An aspartate on a loop, just ahead of a helix, marked the binding site on the reactive intermediate/imine deaminase from Actinomycetes. Around it lay further carboxylates, two arginines and a helical surface rich in alanine. The binder was a 125-residue nanobody, numbered here sequentially rather than by an antibody scheme. All structures and outcomes were computational predictions, with nothing measured in a laboratory.

Target sequence: MSDVVRTQFADGRTRPYSASAAAGGTIFLCGQVPTRADGTTPADIAGQVRQAFDNLEAVLAEAGSTLSHLLKLTVYLADLDEFDAYNAAYLARLEGHPLPPRTTVQVAGFRGDKRIEIDAVAASTT

Starting nanobody: QVQLVESGGGVVQPGRSLRLSCAASGSGIIFSDMGWYRQAPGKQRELVASISRGGKYTNYADSVKGRFTISRDNSKNTMYLQMNSLKPEDTAVYYCYAYAIRLRGGIYTAAGDYWGQGTQVTVSS

The predicted pose of the binder on its target:
Amino acid sequence: MSDVVRTQFADGRTRPYSASAAAGGTIFLCGQVPTRADGTTPADIAGQVRQAFDNLEAVLAEAGSTLSHLLKLTVYLADLDEFDAYNAAYLARLEGHPLPPRTTVQVAGFRGDKRIEIDAVAASTT
Amino acid sequence: QVQLVESGGGVVQPGRSLRLSCAASGSGIIFSDMGWYRQAPGKQRELVASISRGGKYTNYADSVKGRFTISRDNSKNTMYLQMNSLKPEDTAVYYCYAYAIRLRGGIYTAAGDYWGQGTQVTVSS
């Protein structure tokens, strides 16, 4: 069995899941929600997309990867009627990075005021 | 090319109401989320209320919840803020905000975040 390397969250809070788990150069990341460090969530869909990707980028860096090394994205939206606004913000945020394989689907809902969550798989750069 | 124009501000006594409007325009532009922010002298600009394009998602600052109502009419590209039971602490410049997207090459891309010039609301006896 290959060794599994895990990262935890930099804020020191206990959670019932790891920030990432990696084996064989492949990194699986926990779902990224658009929560700021102060616990608030941006009010608008574009702000939520930006924040969720900022959070993803931070966890990738701790795990030895980058937004340019994504192998797969799965994006969960609260409402597919917001697809065009989400996609516009996504393309703007990933400008300069290769666009990864992506699945976008609607879910029944999220806790609180979240309208997006991002699930990612990445390749290690180290 | 994208314009946001606020109207409806003024001077009113405590307990009264005002209705703000924000008319948004721009050729080839779709306005996604819109919102009202306010800034009192010496304070940071803060969110008052926001609304998604479909109207399904609204947010309110705790200080205005139950007193203010945000709405929008996409056929007129206009957003509204009904401000009831106004208090002296509601005194501020109110700014319209919108996120805008534009169709380019068959895909909607970001046109940007846009702000109006602001309208003054003053609540005083």
């Amino acid at each position: 069995m290959s060794d599994v390397v895990r990262t935890q969250f930099a804020d020191g809070r206990t959670r019932p899941y790891s920030a990432s788990a990696a084996a064989g150069g492949t990194i699986f990341l926990c779902g990224q929600v658009p929560t700021r460090a102060d616990g608030t969530t941006p009010a608008d869909i574009a702000g939520q997309v930006r924040q969720a990707f900022d959070n993803l980028e931070a966890v990738l860096a701790e795990a030895g990867s980058t937004l340019s090394h994504l192998l797969k994205l799965t994006v969960y939206l609260a409402d597919l009627d917001e697809f065009d606004a989400y996609n516009a913000a996504y393309l703007a945020r990933l400008e300069g990075h290769p666009l990864p394989p992506r699945t976008t689907v609607q879910v029944a809902g999220f806790r609180g005021d979240k309208r997006i969550e991002i699930d990612a798989v990445a390749a290690s750069t180290t | 090319q994208v314009q946001l124009v606020e109207s409806g501000g003024g001077v009113v006594q405590p307990g009264r109401s005002l209705r703000l409007s924000c008319a948004a325009s721009g050729s080839g532009i779709i306005f996604s989320d819109m919102g009202w922010y306010r800034q009192a002298p010496g304070k940071q600009r803060e969110l008052v209320a926001s609304i998604s394009r479909g109207g399904k998602y609204t947010n309110y600052a705790d200080s205005v919840k139950g007193r203010f109502t945000i709405s929008r009419d996409n056929s007129k590209n206009t957003m509204y803020l009904q401000m009831n039971s106004l208090k002296p602490e509601d005194t501020a410049v109110y700014y319209c905000y919108a996120y805008a997207i534009r169709l380019r090459g068959g895909i909607y891309t970001a046109a940007g975040d846009y702000w109006g010039q602001g309208t003054q609301v003053t609540v005083s006896s």

Each variant was compared with its parent, the best design up to that point.

## Variant 1: positions 50 and 59

Prediction placed the CDR2 pair p.Ser50Ile and p.Asn59Lys above the starting design. Ser50 had only grazed target Ala43, whereas isoleucine packed against both Ala43 and Asp44. Lys59 exchanged a hydrogen bond to the Ala43 backbone for packing there and a salt bridge to target Asp113. This comparison could not apportion the credit, and both substitutions were carried forward.

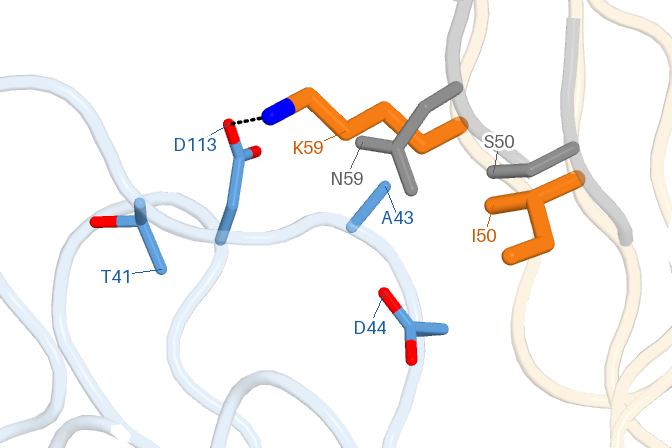
Substitutions p.Ser50Ile and p.Asn59Lys, with old side chains gray, new ones orange, and target Thr41, Ala43, Asp44 and Asp113 blue. Each close-up shows one of several predicted models, with close polar atoms joined by dashes; the discussion ignores those that don't recur across predictions.

## Variant 2: position 52

The p.Ser52Phe variant looked, in the model, like a far worse binder than the parent. This CDR2 serine had lightly brushed target Glu82 and Arg115; phenylalanine packed on both and on Ile45, while binder Lys59 lost its packing on Ala43. A large nonpolar ring probably crowded this charged spot.

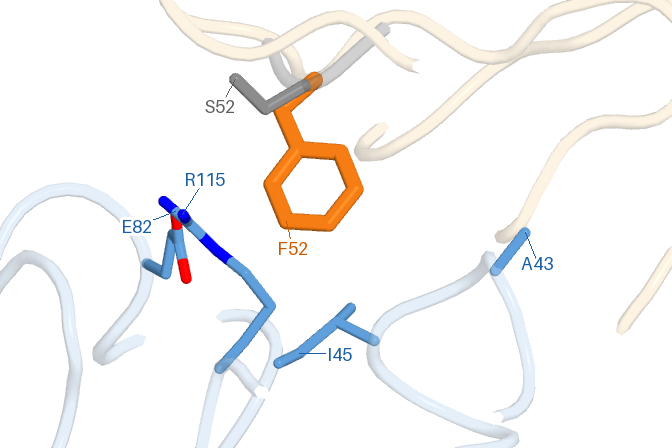
Substitution p.Ser52Phe beside target Ile45, Glu82 and Arg115.

## Variant 3: position 99

Substitution p.Tyr99Pro in CDR3 amounted to a large loss for predicted binding. Tyrosine had rested on target Ala46 and Ala85 and hydrogen-bonded to the Ala89 backbone. Proline managed only a glancing contact with target Asp44, and the nanobody shifted. Both the missing ring and the constrained backbone may have contributed.

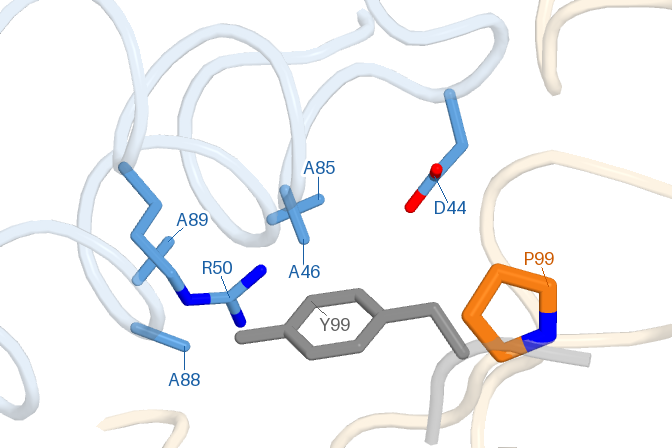
Substitution p.Tyr99Pro with target Asp44, Ala46, Ala85 and Ala89.

## Variant 4: position 54

In CDR2, p.Gly54Lys pushed predicted binding upward. Glycine had made no lasting contact, but lysine lay against target Asp81 and formed a salt bridge with it. The added positive charge apparently suited this acidic loop, and Lys54 joined the parent.

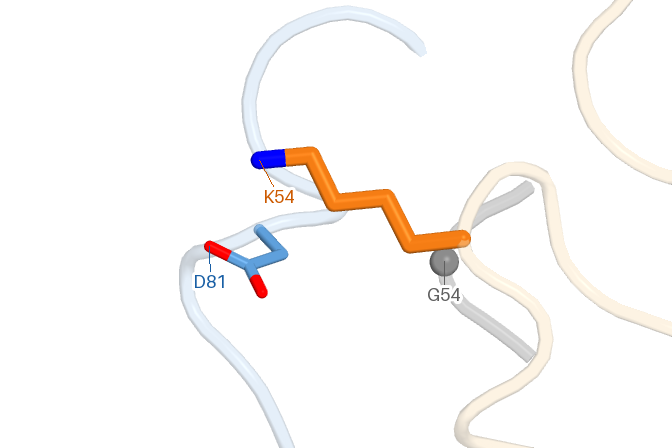
Substitution p.Gly54Lys beside target Asp81.

## Variant 5: position 50

Set against the parent, the p.Ile50Phe variant was a much weaker predicted binder. The ring met the same target residues as isoleucine, Ala43 and Asp44. Nearby, however, binder Asp33, Leu47 and Lys56 lost contacts with target Ile45, Ala43 and Asp81, respectively, suggesting that the extra bulk displaced its neighbours.

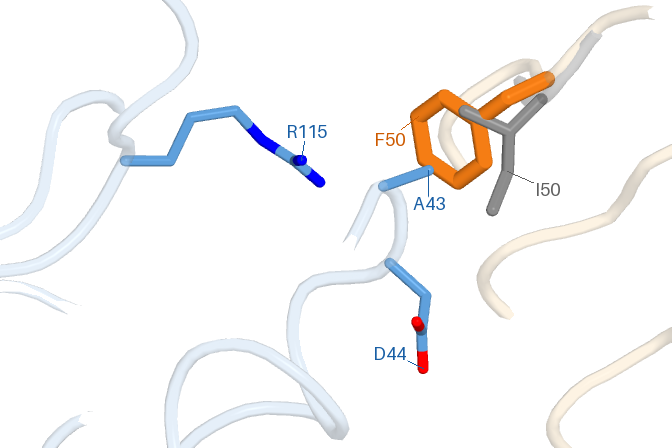
Substitution p.Ile50Phe with target Ala43, Asp44 and Arg115.

## Variant 6: position 56

The computed verdict on p.Lys56Tyr was detrimental. This CDR2 lysine had formed salt bridges with target Asp79 and Asp81, which tyrosine scarcely reached. A neutral ring seemed a poor replacement for a cation facing two carboxylates.

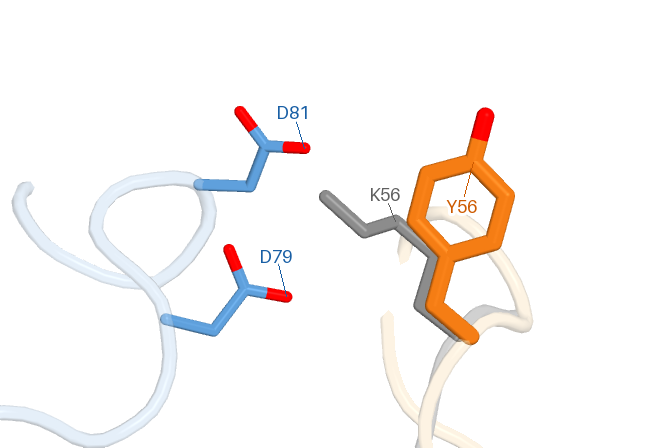
Substitution p.Lys56Tyr beside target Asp79 and Asp81.

## Variant 7: position 33

Prediction placed p.Asp33Tyr, in CDR1, level with the parent. Aspartate had packed on target Asp44 and Ile45, hydrogen-bonded to the Ile45 backbone and formed a salt bridge with Arg115, despite lying near the like charge of Glu82. Tyrosine kept the packing, extended it to Glu82, and instead hydrogen-bonded to Glu82 and Arg115. Gains and losses apparently cancelled, and Asp33 stayed.

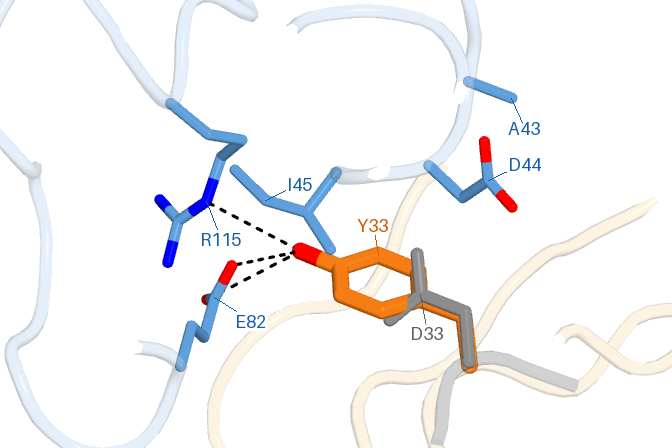
Substitution p.Asp33Tyr among target Asp44, Ile45, Glu82 and Arg115.

## Variant 8: position 99

The p.Tyr99Phe variant looked like a better binder than the parent in the model. Removing the hydroxyl replaced the hydrogen bond to the target's Ala89 backbone with packing on that residue, while contact with Ala46 and Ala85 persisted. These methyl groups seemed to prefer a wholly nonpolar ring. Phe99 was carried forward.

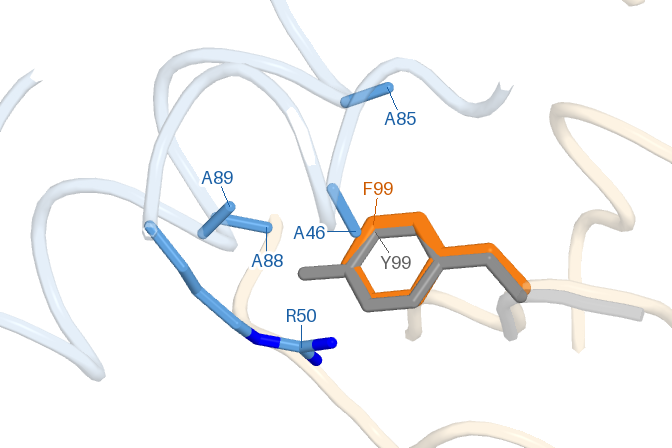
Substitution p.Tyr99Phe against target Ala46, Ala85 and Ala89.

## Variant 9: position 33

Substitution p.Asp33His represented a loss for predicted binding. Histidine packed much as tyrosine had and hydrogen-bonded to target Glu82, but gave up aspartate's bonds to the Ile45 backbone and Arg115. Since aspartate and tyrosine both engaged Arg115, losing that partner was a plausible cause.

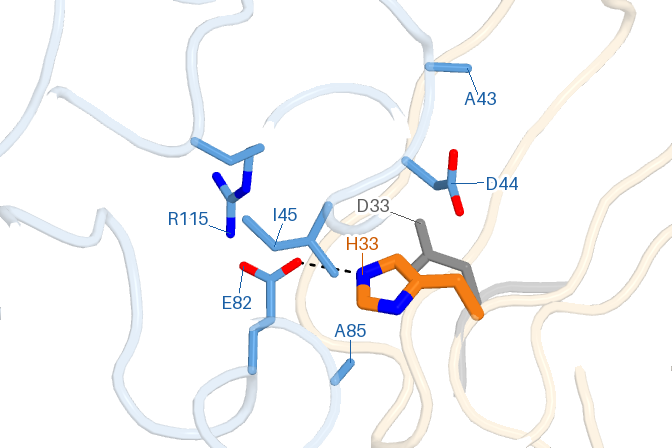
Substitution p.Asp33His among target Asp44, Ile45, Glu82 and Arg115.

## Variant 10: positions 50 and 99

Together, p.Ile50Tyr and p.Phe99Glu drove predicted binding sharply downward. The nanobody could not be placed reliably, so its new contacts were unknown. Added bulk beside target Ala43 and Asp44, or a charge against the alanines that had supported Phe99, could each have been responsible.

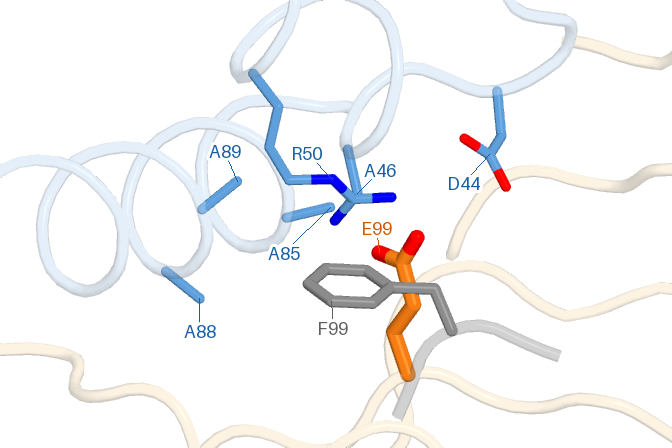
Substitution p.Phe99Glu with target Ala46, Arg50, Ala85 and Ala89.

## Variant 11: position 113

Compared with the parent, the p.Asp113Trp variant was predicted to bind far more weakly. The binder's own Asp113, in CDR3, had formed a salt bridge with target Arg50 while lying close to Asp44. Tryptophan hydrogen-bonded to Asp44 and packed on it and Ala46, but the bridge vanished, as did several contacts elsewhere. The ion pair probably outweighed any relief from repulsion.

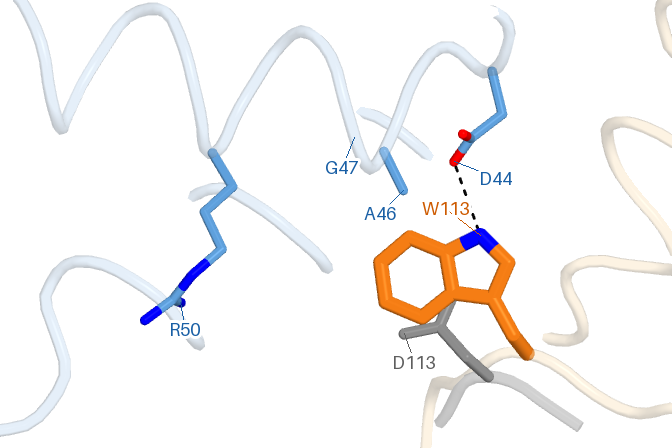
Substitution p.Asp113Trp beside target Asp44, Ala46 and Arg50.

## Variant 12: position 113

For p.Asp113Tyr, the computed verdict was strongly detrimental. Tyrosine packed on target Asp44 and hydrogen-bonded to it and to the Gly47 backbone. Again the Arg50 salt bridge was lost and other contacts were disturbed, supporting the inference that this position needed a compact anion.

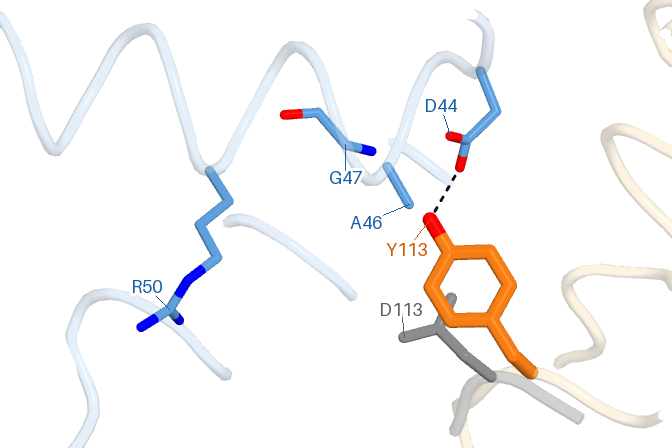
Substitution p.Asp113Tyr beside target Asp44, Gly47 and Arg50.

## Variant 13: position 59

Prediction placed the reversion p.Lys59Asn below the parent. Asparagine still packed on target Ala43, but offered target Asp113 a hydrogen bond in place of a salt bridge. Because Ile50 remained, this comparison isolated a benefit from Lys59, most likely its charge.

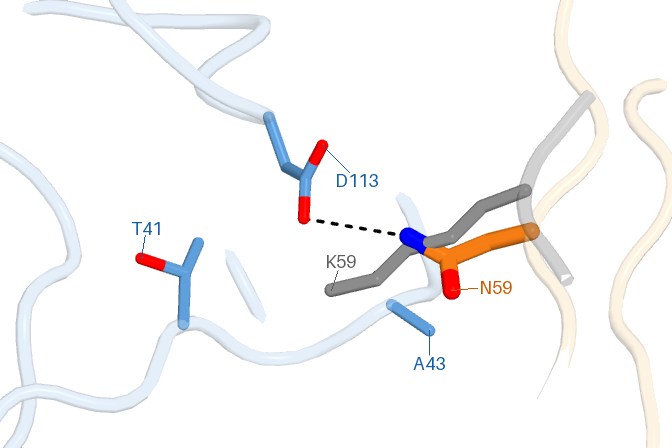
Substitution p.Lys59Asn with target Thr41, Ala43 and Asp113.

## Variant 14: positions 54 and 56

The variant combining p.Lys54Ser and p.Lys56Leu looked like a far poorer binder in the model, which found no dependable placement for it. Neither new side chain could reproduce the lysines' salt bridges to target Asp79 and Asp81. Lost charge pairing was the likely explanation, although each substitution's share remained unresolved.

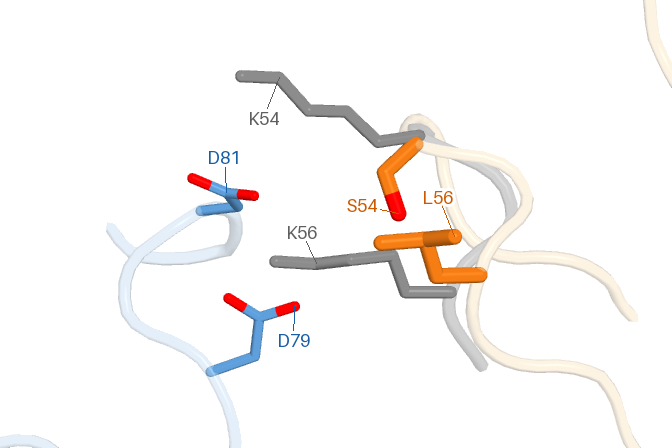
Substitutions p.Lys54Ser and p.Lys56Leu, laid onto the parent's pose beside target Asp79 and Asp81.

## Variant 15: position 99

Substitution p.Phe99Trp counted as a loss for predicted binding. Tryptophan kept phenylalanine's alanine contacts and added target Ala88, but binder Tyr97 lost its hydrogen bond and packing with target Asp44, and framework Leu47 lost its packing on Ala43. The larger ring seemed to fit only at the expense of other residues.

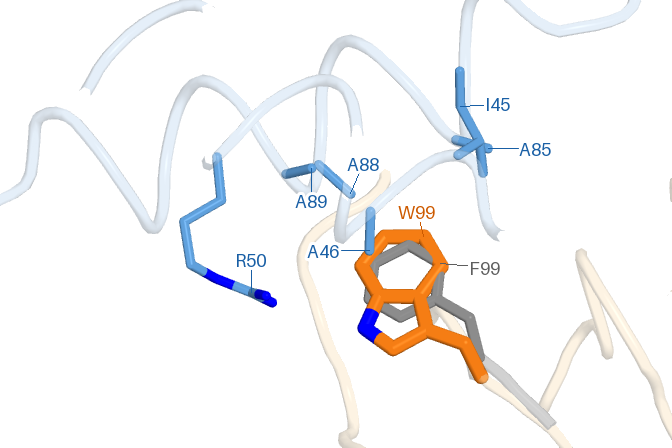
Substitution p.Phe99Trp against target Ala46, Ala85, Ala88 and Ala89.

## Variant 16: position 110

In CDR3, p.Ala110Pro sent predicted binding steeply downward. Proline retained alanine's packing on target Ala88 and also reached Ala92, so the contacts did not explain the result. Strain in the loop backbone was one possibility.

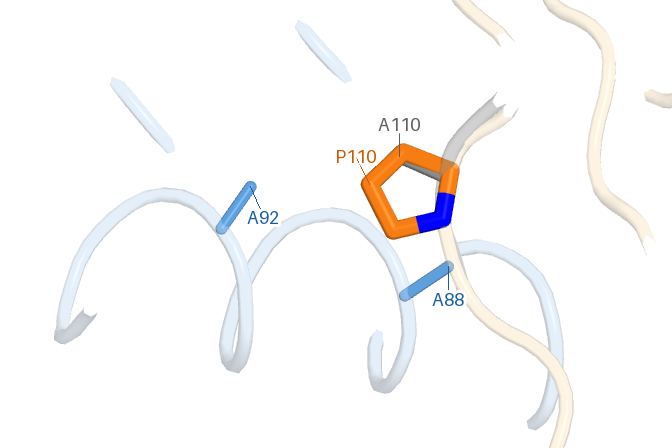
Substitution p.Ala110Pro beside target Ala88 and Ala92.

## The resulting design

The best design was variant 8, carrying p.Ser50Ile, p.Gly54Lys, p.Asn59Lys and p.Tyr99Phe. It was predicted to bind far better than the starting nanobody, and its interface was modelled with confidence.

Final sequence: QVQLVESGGGVVQPGRSLRLSCAASGSGIIFSDMGWYRQAPGKQRELVAIISRKGKYTKYADSVKGRFTISRDNSKNTMYLQMNSLKPEDTAVYYCYAFAIRLRGGIYTAAGDYWGQGTQVTVSS

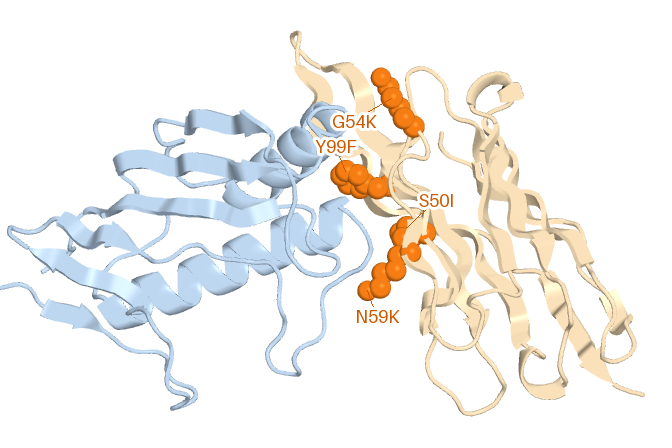
The final complex, with the target pale blue, the binder pale orange and side chains that differ from the start as orange spheres.

## What the predictions favored

The predictions favored positive charge in CDR2 facing the target's acidic loops: Lys54 at Asp81, Lys56 at Asp79 and Asp81, and Lys59 at target Asp113. They also favored partners for the target's arginines. Binder position 113 did best as aspartate opposite Arg50, while position 33 accepted either aspartate or tyrosine, both of which engaged Arg115.

On the nonpolar surfaces, phenylalanine at binder position 99 best suited target Ala46, Ala85 and Ala89. Isoleucine at 50 fitted against target Ala43 and Asp44, although its advantage over serine was never tested alone. Binder Leu47, Tyr57, Tyr97, Ile101 and Tyr108 also lined the modelled interface but were not varied.

The predictions disfavored removing the CDR2 lysines, placing aromatic rings at binder positions 50, 52 or 113, and introducing histidine at 33, tryptophan at 99, or proline at 99 or 110. Extra packing by a bulkier side chain generally did not compensate when a salt bridge or a neighbour's contact was lost.